# Antibody side chains against ribosomal protein bL12

The target is large ribosomal subunit protein bL12 from Akkermansia muciniphila: MADINKIAEELGTLTILEAADLVKLLEEKWGVSAAAPVAAAGAAAAPAEAEEEKTEFNVVLTEAGANKIAVIKAVREVKAGLGLVDAKKLVEGTPAVILEAVSKDEANAAKAKLEEAGAKVDVK

The starting binder is an antibody Fv: VH: QVQLVQSGAEVKKPGASVKVSCKASGYTFTDYVMHWVRQAPGQGLEWMGYIIPIDGDTKYNEKFRGKATMTSDTSASTAYMELSSLRSDDTAVYYCAREGDSTPSVLYWGQGTTVTVSS VL: DIVMTQSPSTLSASVGDRVTITCKASQDISKRLAWYQQKPGKAPKLLISDASTLQSGVPSRFSGSGSGTEFTLTISSLQPDDFATYFCQQTLSLPHTFGQGTKLEIK

In silico complex, binder last:
Amino acid sequence: MADINKIAEELGTLTILEAADLVKLLEEKWGVSAAAPVAAAGAAAAPAEAEEEKTEFNVVLTEAGANKIAVIKAVREVKAGLGLVDAKKLVEGTPAVILEAVSKDEANAAKAKLEEAGAKVDVK
Amino acid sequence: QVQLVQSGAEVKKPGASVKVSCKASGYTFTDYVMHWVRQAPGQGLEWMGYIIPIDGDTKYNEKFRGKATMTSDTSASTAYMELSSLRSDDTAVYYCAREGDSTPSVLYWGQGTTVTVSS
Amino acid sequence: DIVMTQSPSTLSASVGDRVTITCKASQDISKRLAWYQQKPGKAPKLLISDASTLQSGVPSRFSGSGSGTEFTLTISSLQPDDFATYFCQQTLSLPHTFGQGTKLEIK
């Protein structure tokens, strides 16, 4: 069986960024979306500041830029299962929310792809 | 009245090429993605790829890369699919199909073009 | 590629029966699943998009459900016009793979 005390000590050496990455990895492995099982992890272990850190982000397309067609295709790649007509409507109706309540990594990847196509994007 | 009318049946020998046409009407051709789907005799459906007519961009099922070439002529509202180096296992019905508005599901289908490859 | 597996391969039923066809995806596809009906010699017809959205003009006896990896198409009271082959298709990622089909035959 795992030594829970040793694991707790190792977790205590993590930076806040490393702890956030571990939480994200564990969420994927366990198939849960949890902002905070902090109370279950131990009475004194979890810092309140970590629970207040934003874990879900929106991706907002603020401007389509000069190449609308490239942005429309990028929106379809980022927002899976979207038809071309609806992607066009989103790009023509800026500012538009493209993704809601996604992880920071997903939001930043989407932002990068949309900006590569020439759009302006906010992650909020 | 969305309509997709495909070219007629083709009989070809191995090694030949065939170009299937799909003429669209009843909608703005450049607003929608056109898919191609094949069905071998007695078999299920296989997604081959699509073309976006507004800029000619294509995505292919890797199985058909190098076999199929998808193009379009926006002035004629017509999509094309060319099959090269035909083999007997290319014998199938080939459909063009237009994507729906909200999803990449295909909503309107052509009547199909039978391509038969035999010696 | 995402593999779509339909069951059963063939289903025999009578007019008035309730029938259910199952489609399983090899990985999570959320609700990105379409159902098609095809009669011999004809092009397929879209019945349902996004797992459960019934297409305009499709009879209300057809319904779809499911999310993730398992999906069902249900015909609540089978009519003579419903004897056909049914295909599922995932629309999450390229290539947009189809299931092998389920042939619904008159008993």

Residues are numbered sequentially along each chain, not by an antibody numbering scheme. Every structure and every effect on binding described here is a computed prediction, not a measurement.

The site on the target runs from a helix bearing Ile69, Lys73, Arg76 and Glu77, through a loop from Ala80 to Gly83, into a helix bearing Leu84, Val85, Asp86 and Lys88.

In the starting design, acidic heavy-chain residues form salt bridges with the target: Asp55 and Asp57 with Lys73, Glu99 with Arg76, and Asp31 with Lys88. Heavy-chain Tyr32, Val33, Ile52 and Ile54 rest against target Val85, Leu84, Lys73 and Ile69, respectively. Heavy-chain Ser102 hydrogen-bonds to target Gly83 and Asp86, while heavy-chain Pro104 and light-chain Arg32 lie against target Gly81.

Each variant is compared with the parent, meaning the best design so far.

## CDR-H2 and target Lys73

Heavy-chain Asp55Arg ranks far worse than the starting design. The aspartate lies against target Ile69 and pairs with Lys73, whereas the variant cannot be placed reliably on the target. A likely reason is that arginine removes a salt bridge and brings a positive charge toward the lysine.

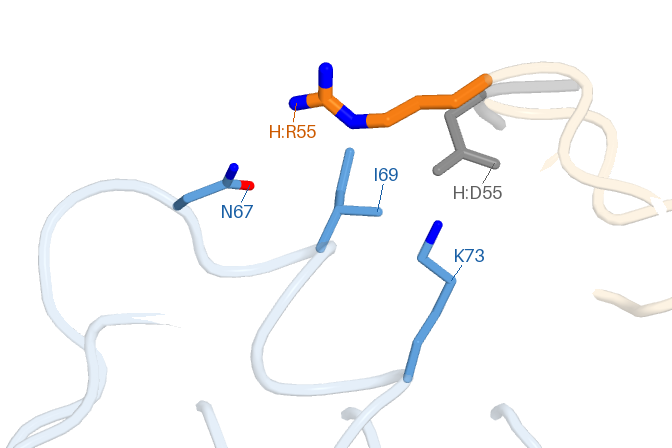
Heavy-chain Asp55Arg is laid onto the parent's pose near target Asn67, Ile69 and Lys73, with the old side chain gray, the new one orange and target residues blue. Throughout, dashed lines are the polar contacts of just the one model drawn; the description keeps to bonds found in a majority of the models.

With heavy-chain Asp57His, the modelled interaction gets weaker. Asp57 also pairs with target Lys73, and a mostly neutral histidine would be a poor substitute for its charge. This remains an inference, because the variant's position on the target is uncertain.

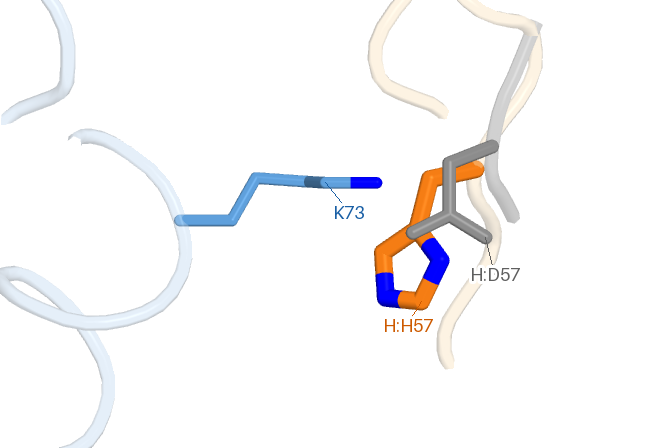
Heavy-chain Asp57His is shown with target Lys73.

Heavy-chain Asp55Leu is predicted to impair binding severely. Leucine could in principle keep the aspartate's contact with target Ile69, but it cannot pair with Lys73, and no dependable complex emerges. Since a neutral side chain fares badly here too, repulsion is probably not the whole explanation for arginine: the aspartate itself seems to matter.

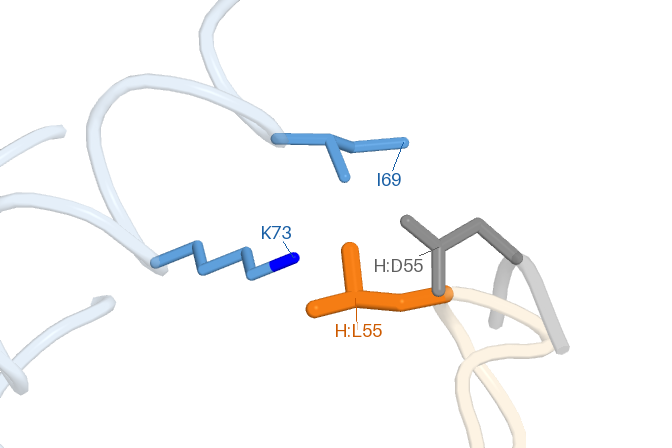
Heavy-chain Asp55Leu is shown with target Ile69 and Lys73.

## The heavy-chain loops across the helices

Heavy-chain Asp55Glu + Glu99Tyr ranks far worse. In the parent, these positions form salt bridges with target Lys73 and Arg76; in the variant, their contacts are unresolved. Glutamate keeps the charge at position 55 but lengthens the side chain, while tyrosine puts a bulky neutral ring at position 99. Either or both could be responsible.

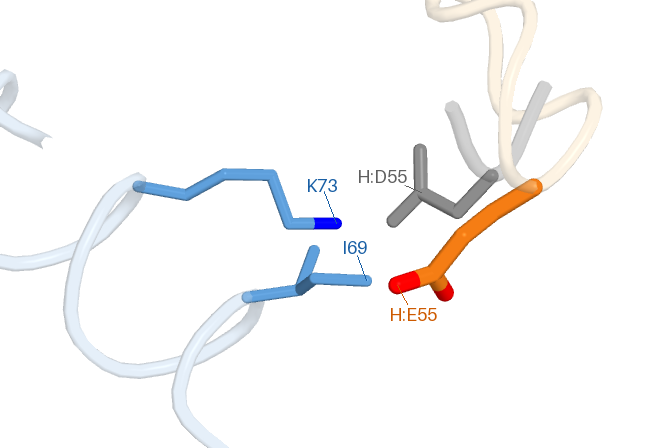
Heavy-chain Asp55Glu is laid onto the parent's pose beside target Ile69 and Lys73.

The modelled interaction also gets much weaker with heavy-chain Val33Ile + Asp101Tyr. Val33 sits against target Leu84, and Asp101 only grazes target Gly83, Val85 and Asp86. Both replacements add bulk, so crowding is plausible, but the variant has no trustworthy placement and the two effects cannot be separated. The starting design remains the parent.

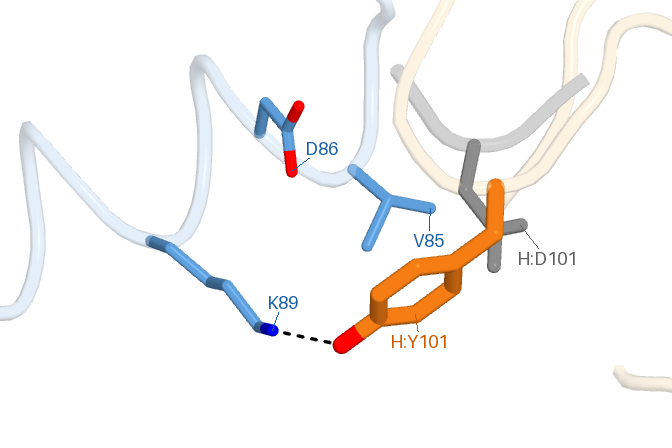
Heavy-chain Asp101Tyr is shown with target Val85, Asp86 and Lys89.

## CDR-L3, target Arg76 and the loop

Light-chain His96Tyr ranks far better and becomes the parent. The histidine has no consistent contact with the target, and the tyrosine only brushes Arg76. The larger changes lie elsewhere: heavy-chain Tyr50 gains a hydrogen bond to target Arg76, heavy-chain Pro104 meets target Leu82, and light-chain Leu92 settles against target Ala80. The larger ring may help seat the neighbouring loops, which would explain how a residue with so little direct contact can matter so much.

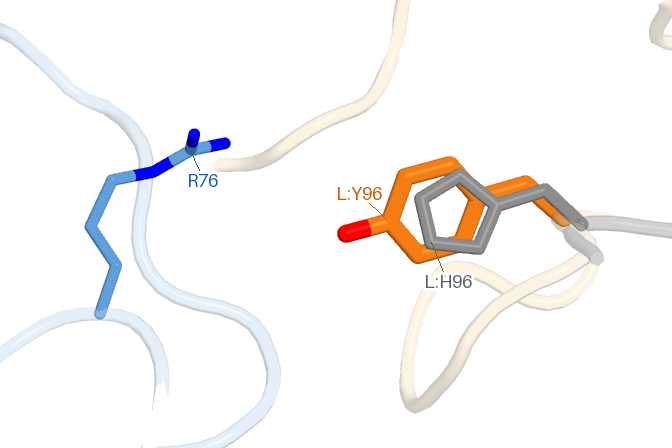
Light-chain His96Tyr is shown with target Arg76.

Adding light-chain Leu92His is predicted to improve binding, and this replacement is carried forward too. Where leucine rests on target Ala80, histidine makes only light contact with Ala80 and Gly81. Meanwhile, heavy-chain Asp57 gains close contact with target Lys73, and light-chain Arg32 with target Ala80. A polar side chain may suit this loop, whose small residues leave backbone accessible, though the contacts do not settle the cause.

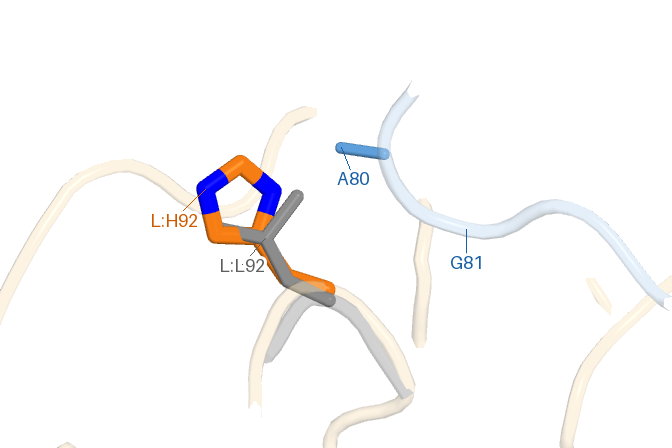
Light-chain Leu92His is shown with target Ala80 and Gly81.

Light-chain His92Asp ranks about the same, so the parent keeps histidine. Aspartate skims target Ala80 and Gly81 much as histidine does, consistent with a position that accepts different polar residues. Heavy-chain Asp57 loses its packing against target Lys73 at no evident cost, which suggests that this packing contributes little.

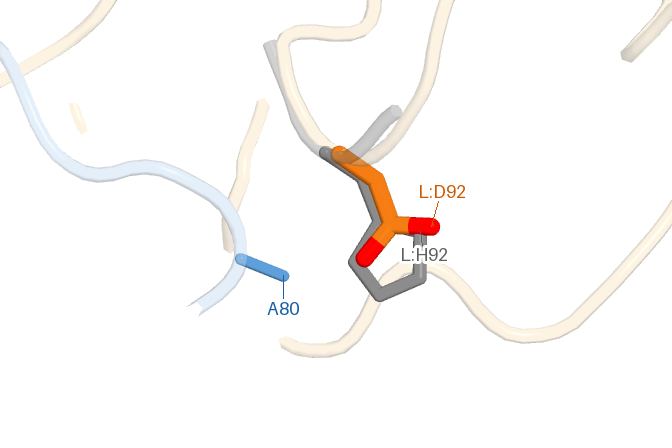
Light-chain His92Asp is shown with target Ala80.

## Around target Gly81 to Asp86

Heavy-chain Asp101Arg weakens the modelled interaction. In the current parent, Asp101 lies against target Val85 and shares a backbone hydrogen bond with Asp86. Arginine keeps both contacts, and light-chain His92 even moves against target Ala80, but the new positive charge sits near target Lys89. Repulsion there probably accounts for the loss.

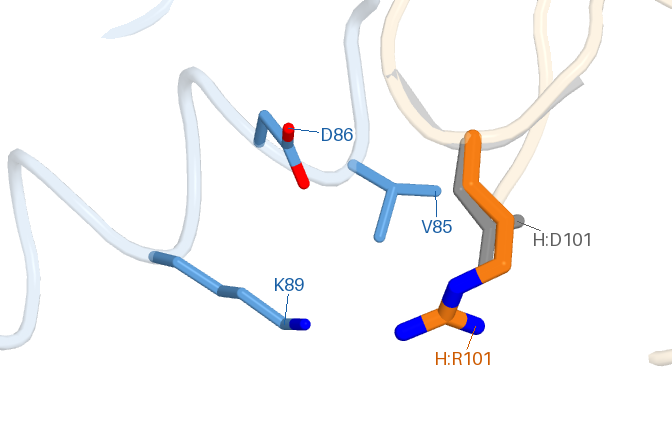
Heavy-chain Asp101Arg is shown with target Val85, Asp86 and Lys89.

Predicted binding is essentially unchanged by light-chain Thr91Val, and the parent stays as it is. Threonine and valine have similar branched shapes, and each just reaches target Gly81. The hydroxyl appears to add little.

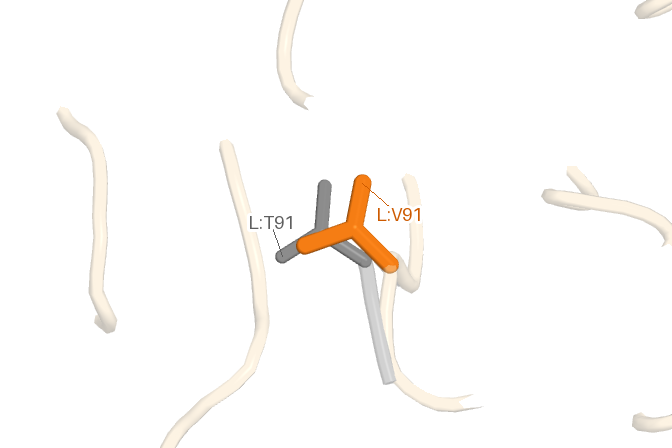
Light-chain Thr91Val is shown with no target residue near enough to be drawn.

Heavy-chain Tyr32Ile ranks worse. The tyrosine in CDR-H1 rests against target Val85, whereas isoleucine makes only glancing contact with Leu84 and Val85. Hydrophobic character alone seems insufficient without the ring's reach and broad face.

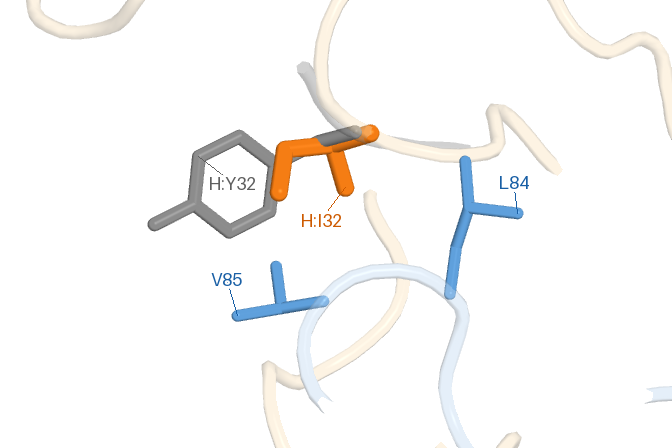
Heavy-chain Tyr32Ile is shown with target Leu84 and Val85.

Heavy-chain Val33Ile, this time alone, is predicted to impair binding. Both side chains contact target Leu84. Heavy-chain Asp57 loses its packing against target Lys73, but the same loss is harmless in light-chain His92Asp, so the contacts offer no clear explanation. The extra carbon may disturb a snug fit, and it may also contribute to the earlier Val33Ile + Asp101Tyr result.

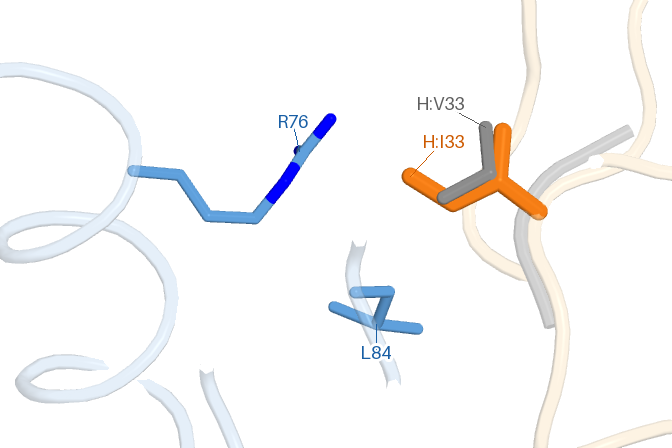
Heavy-chain Val33Ile is shown with target Arg76 and Leu84.

With heavy-chain Glu99Gln, the modelled interaction gets far weaker. This CDR-H3 glutamate forms a salt bridge with target Arg76 and a hydrogen bond to the backbone of Leu84, while the variant finds no well-defined position on the target. Glutamine is nearly the same size and can still hydrogen-bond, which points to the negative charge as the essential feature. The poor ranking of the variant containing Glu99Tyr fits this reading.

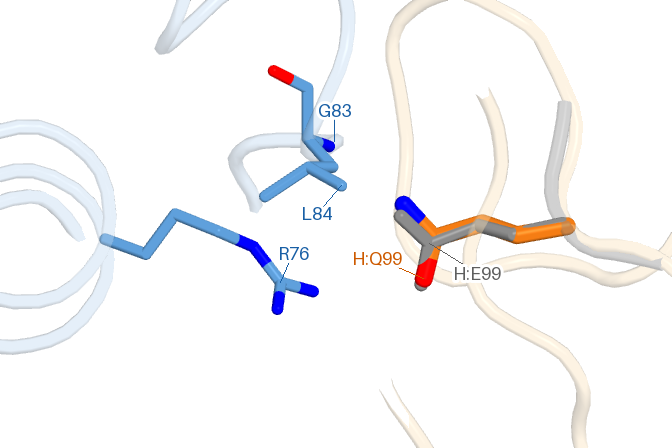
Heavy-chain Glu99Gln is laid onto the parent's pose beside target Arg76, Gly83 and Leu84.

## The light chain at target Ala80

Light-chain Arg32His + Thr91Val ranks better and becomes the parent. In CDR-L1, His32 keeps the arginine's contacts with target Ala80 and Gly81 and adds a hydrogen bond to the Ala80 backbone. Light-chain His92 also closes against Ala80, while Val91, like threonine, hardly meets Gly81. Because Thr91Val alone makes no appreciable difference in the same parent, the gain probably comes from Arg32His, although cooperation is not excluded. A compact hydrogen-bonding ring may fit this loop better than a long, flexible cation.

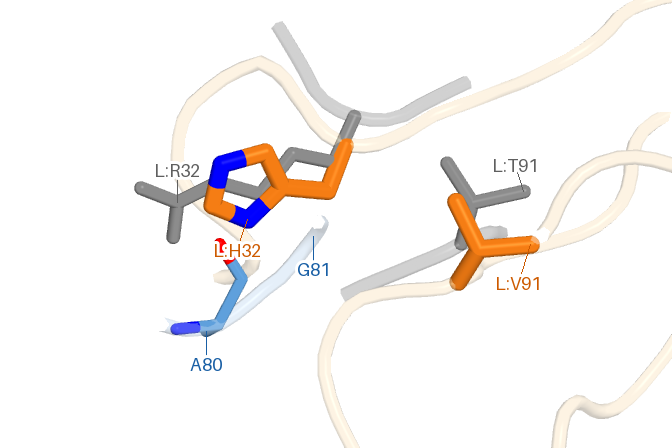
Light-chain Arg32His + Thr91Val is shown with target Ala80 and Gly81.

## The whole interface

The best design overall carries light-chain Arg32His + Thr91Val + Leu92His + His96Tyr: VH: QVQLVQSGAEVKKPGASVKVSCKASGYTFTDYVMHWVRQAPGQGLEWMGYIIPIDGDTKYNEKFRGKATMTSDTSASTAYMELSSLRSDDTAVYYCAREGDSTPSVLYWGQGTTVTVSS VL: DIVMTQSPSTLSASVGDRVTITCKASQDISKHLAWYQQKPGKAPKLLISDASTLQSGVPSRFSGSGSGTEFTLTISSLQPDDFATYFCQQVHSLPYTFGQGTKLEIK

It ranks far better than the start, and its interface is predicted with confidence. The heavy-chain sequence is unchanged, although its Lys59 now forms a salt bridge with target Glu77, and its Asp31 no longer shows one with target Lys88.

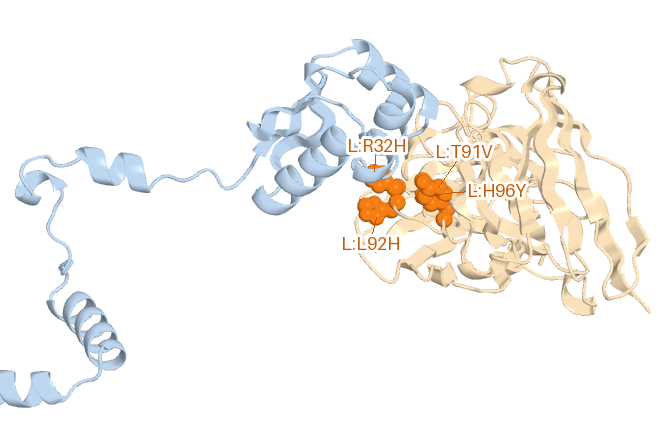
The final complex is shown with the target pale blue, the binder pale orange and the side chains that differ from the start as orange spheres.

The predictions favor acidic heavy-chain residues facing the target's basic side chains: Asp55 and Asp57 at Lys73, and Glu99 at Arg76. Against target Val85 and Leu84, they favor an aromatic ring at heavy-chain position 32 and the compact valine at 33. Heavy-chain Tyr50, Ile52, Ile54, Ser102 and Pro104 also form part of the interface, though no variant tests them.

In the light chain, the predictions favor tyrosine at 96, a histidine at 32 that hydrogen-bonds to the target's Ala80 backbone, and a polar residue such as histidine or aspartate at 92. Position 91 accepts threonine or valine.

The replacements to avoid, by these predictions, are in the heavy chain: neutralizing or reversing the charges that face target Lys73 and Arg76, placing a positive charge at 101 near target Lys89, trading the ring at 32 for a shorter side chain, and adding bulk at 33.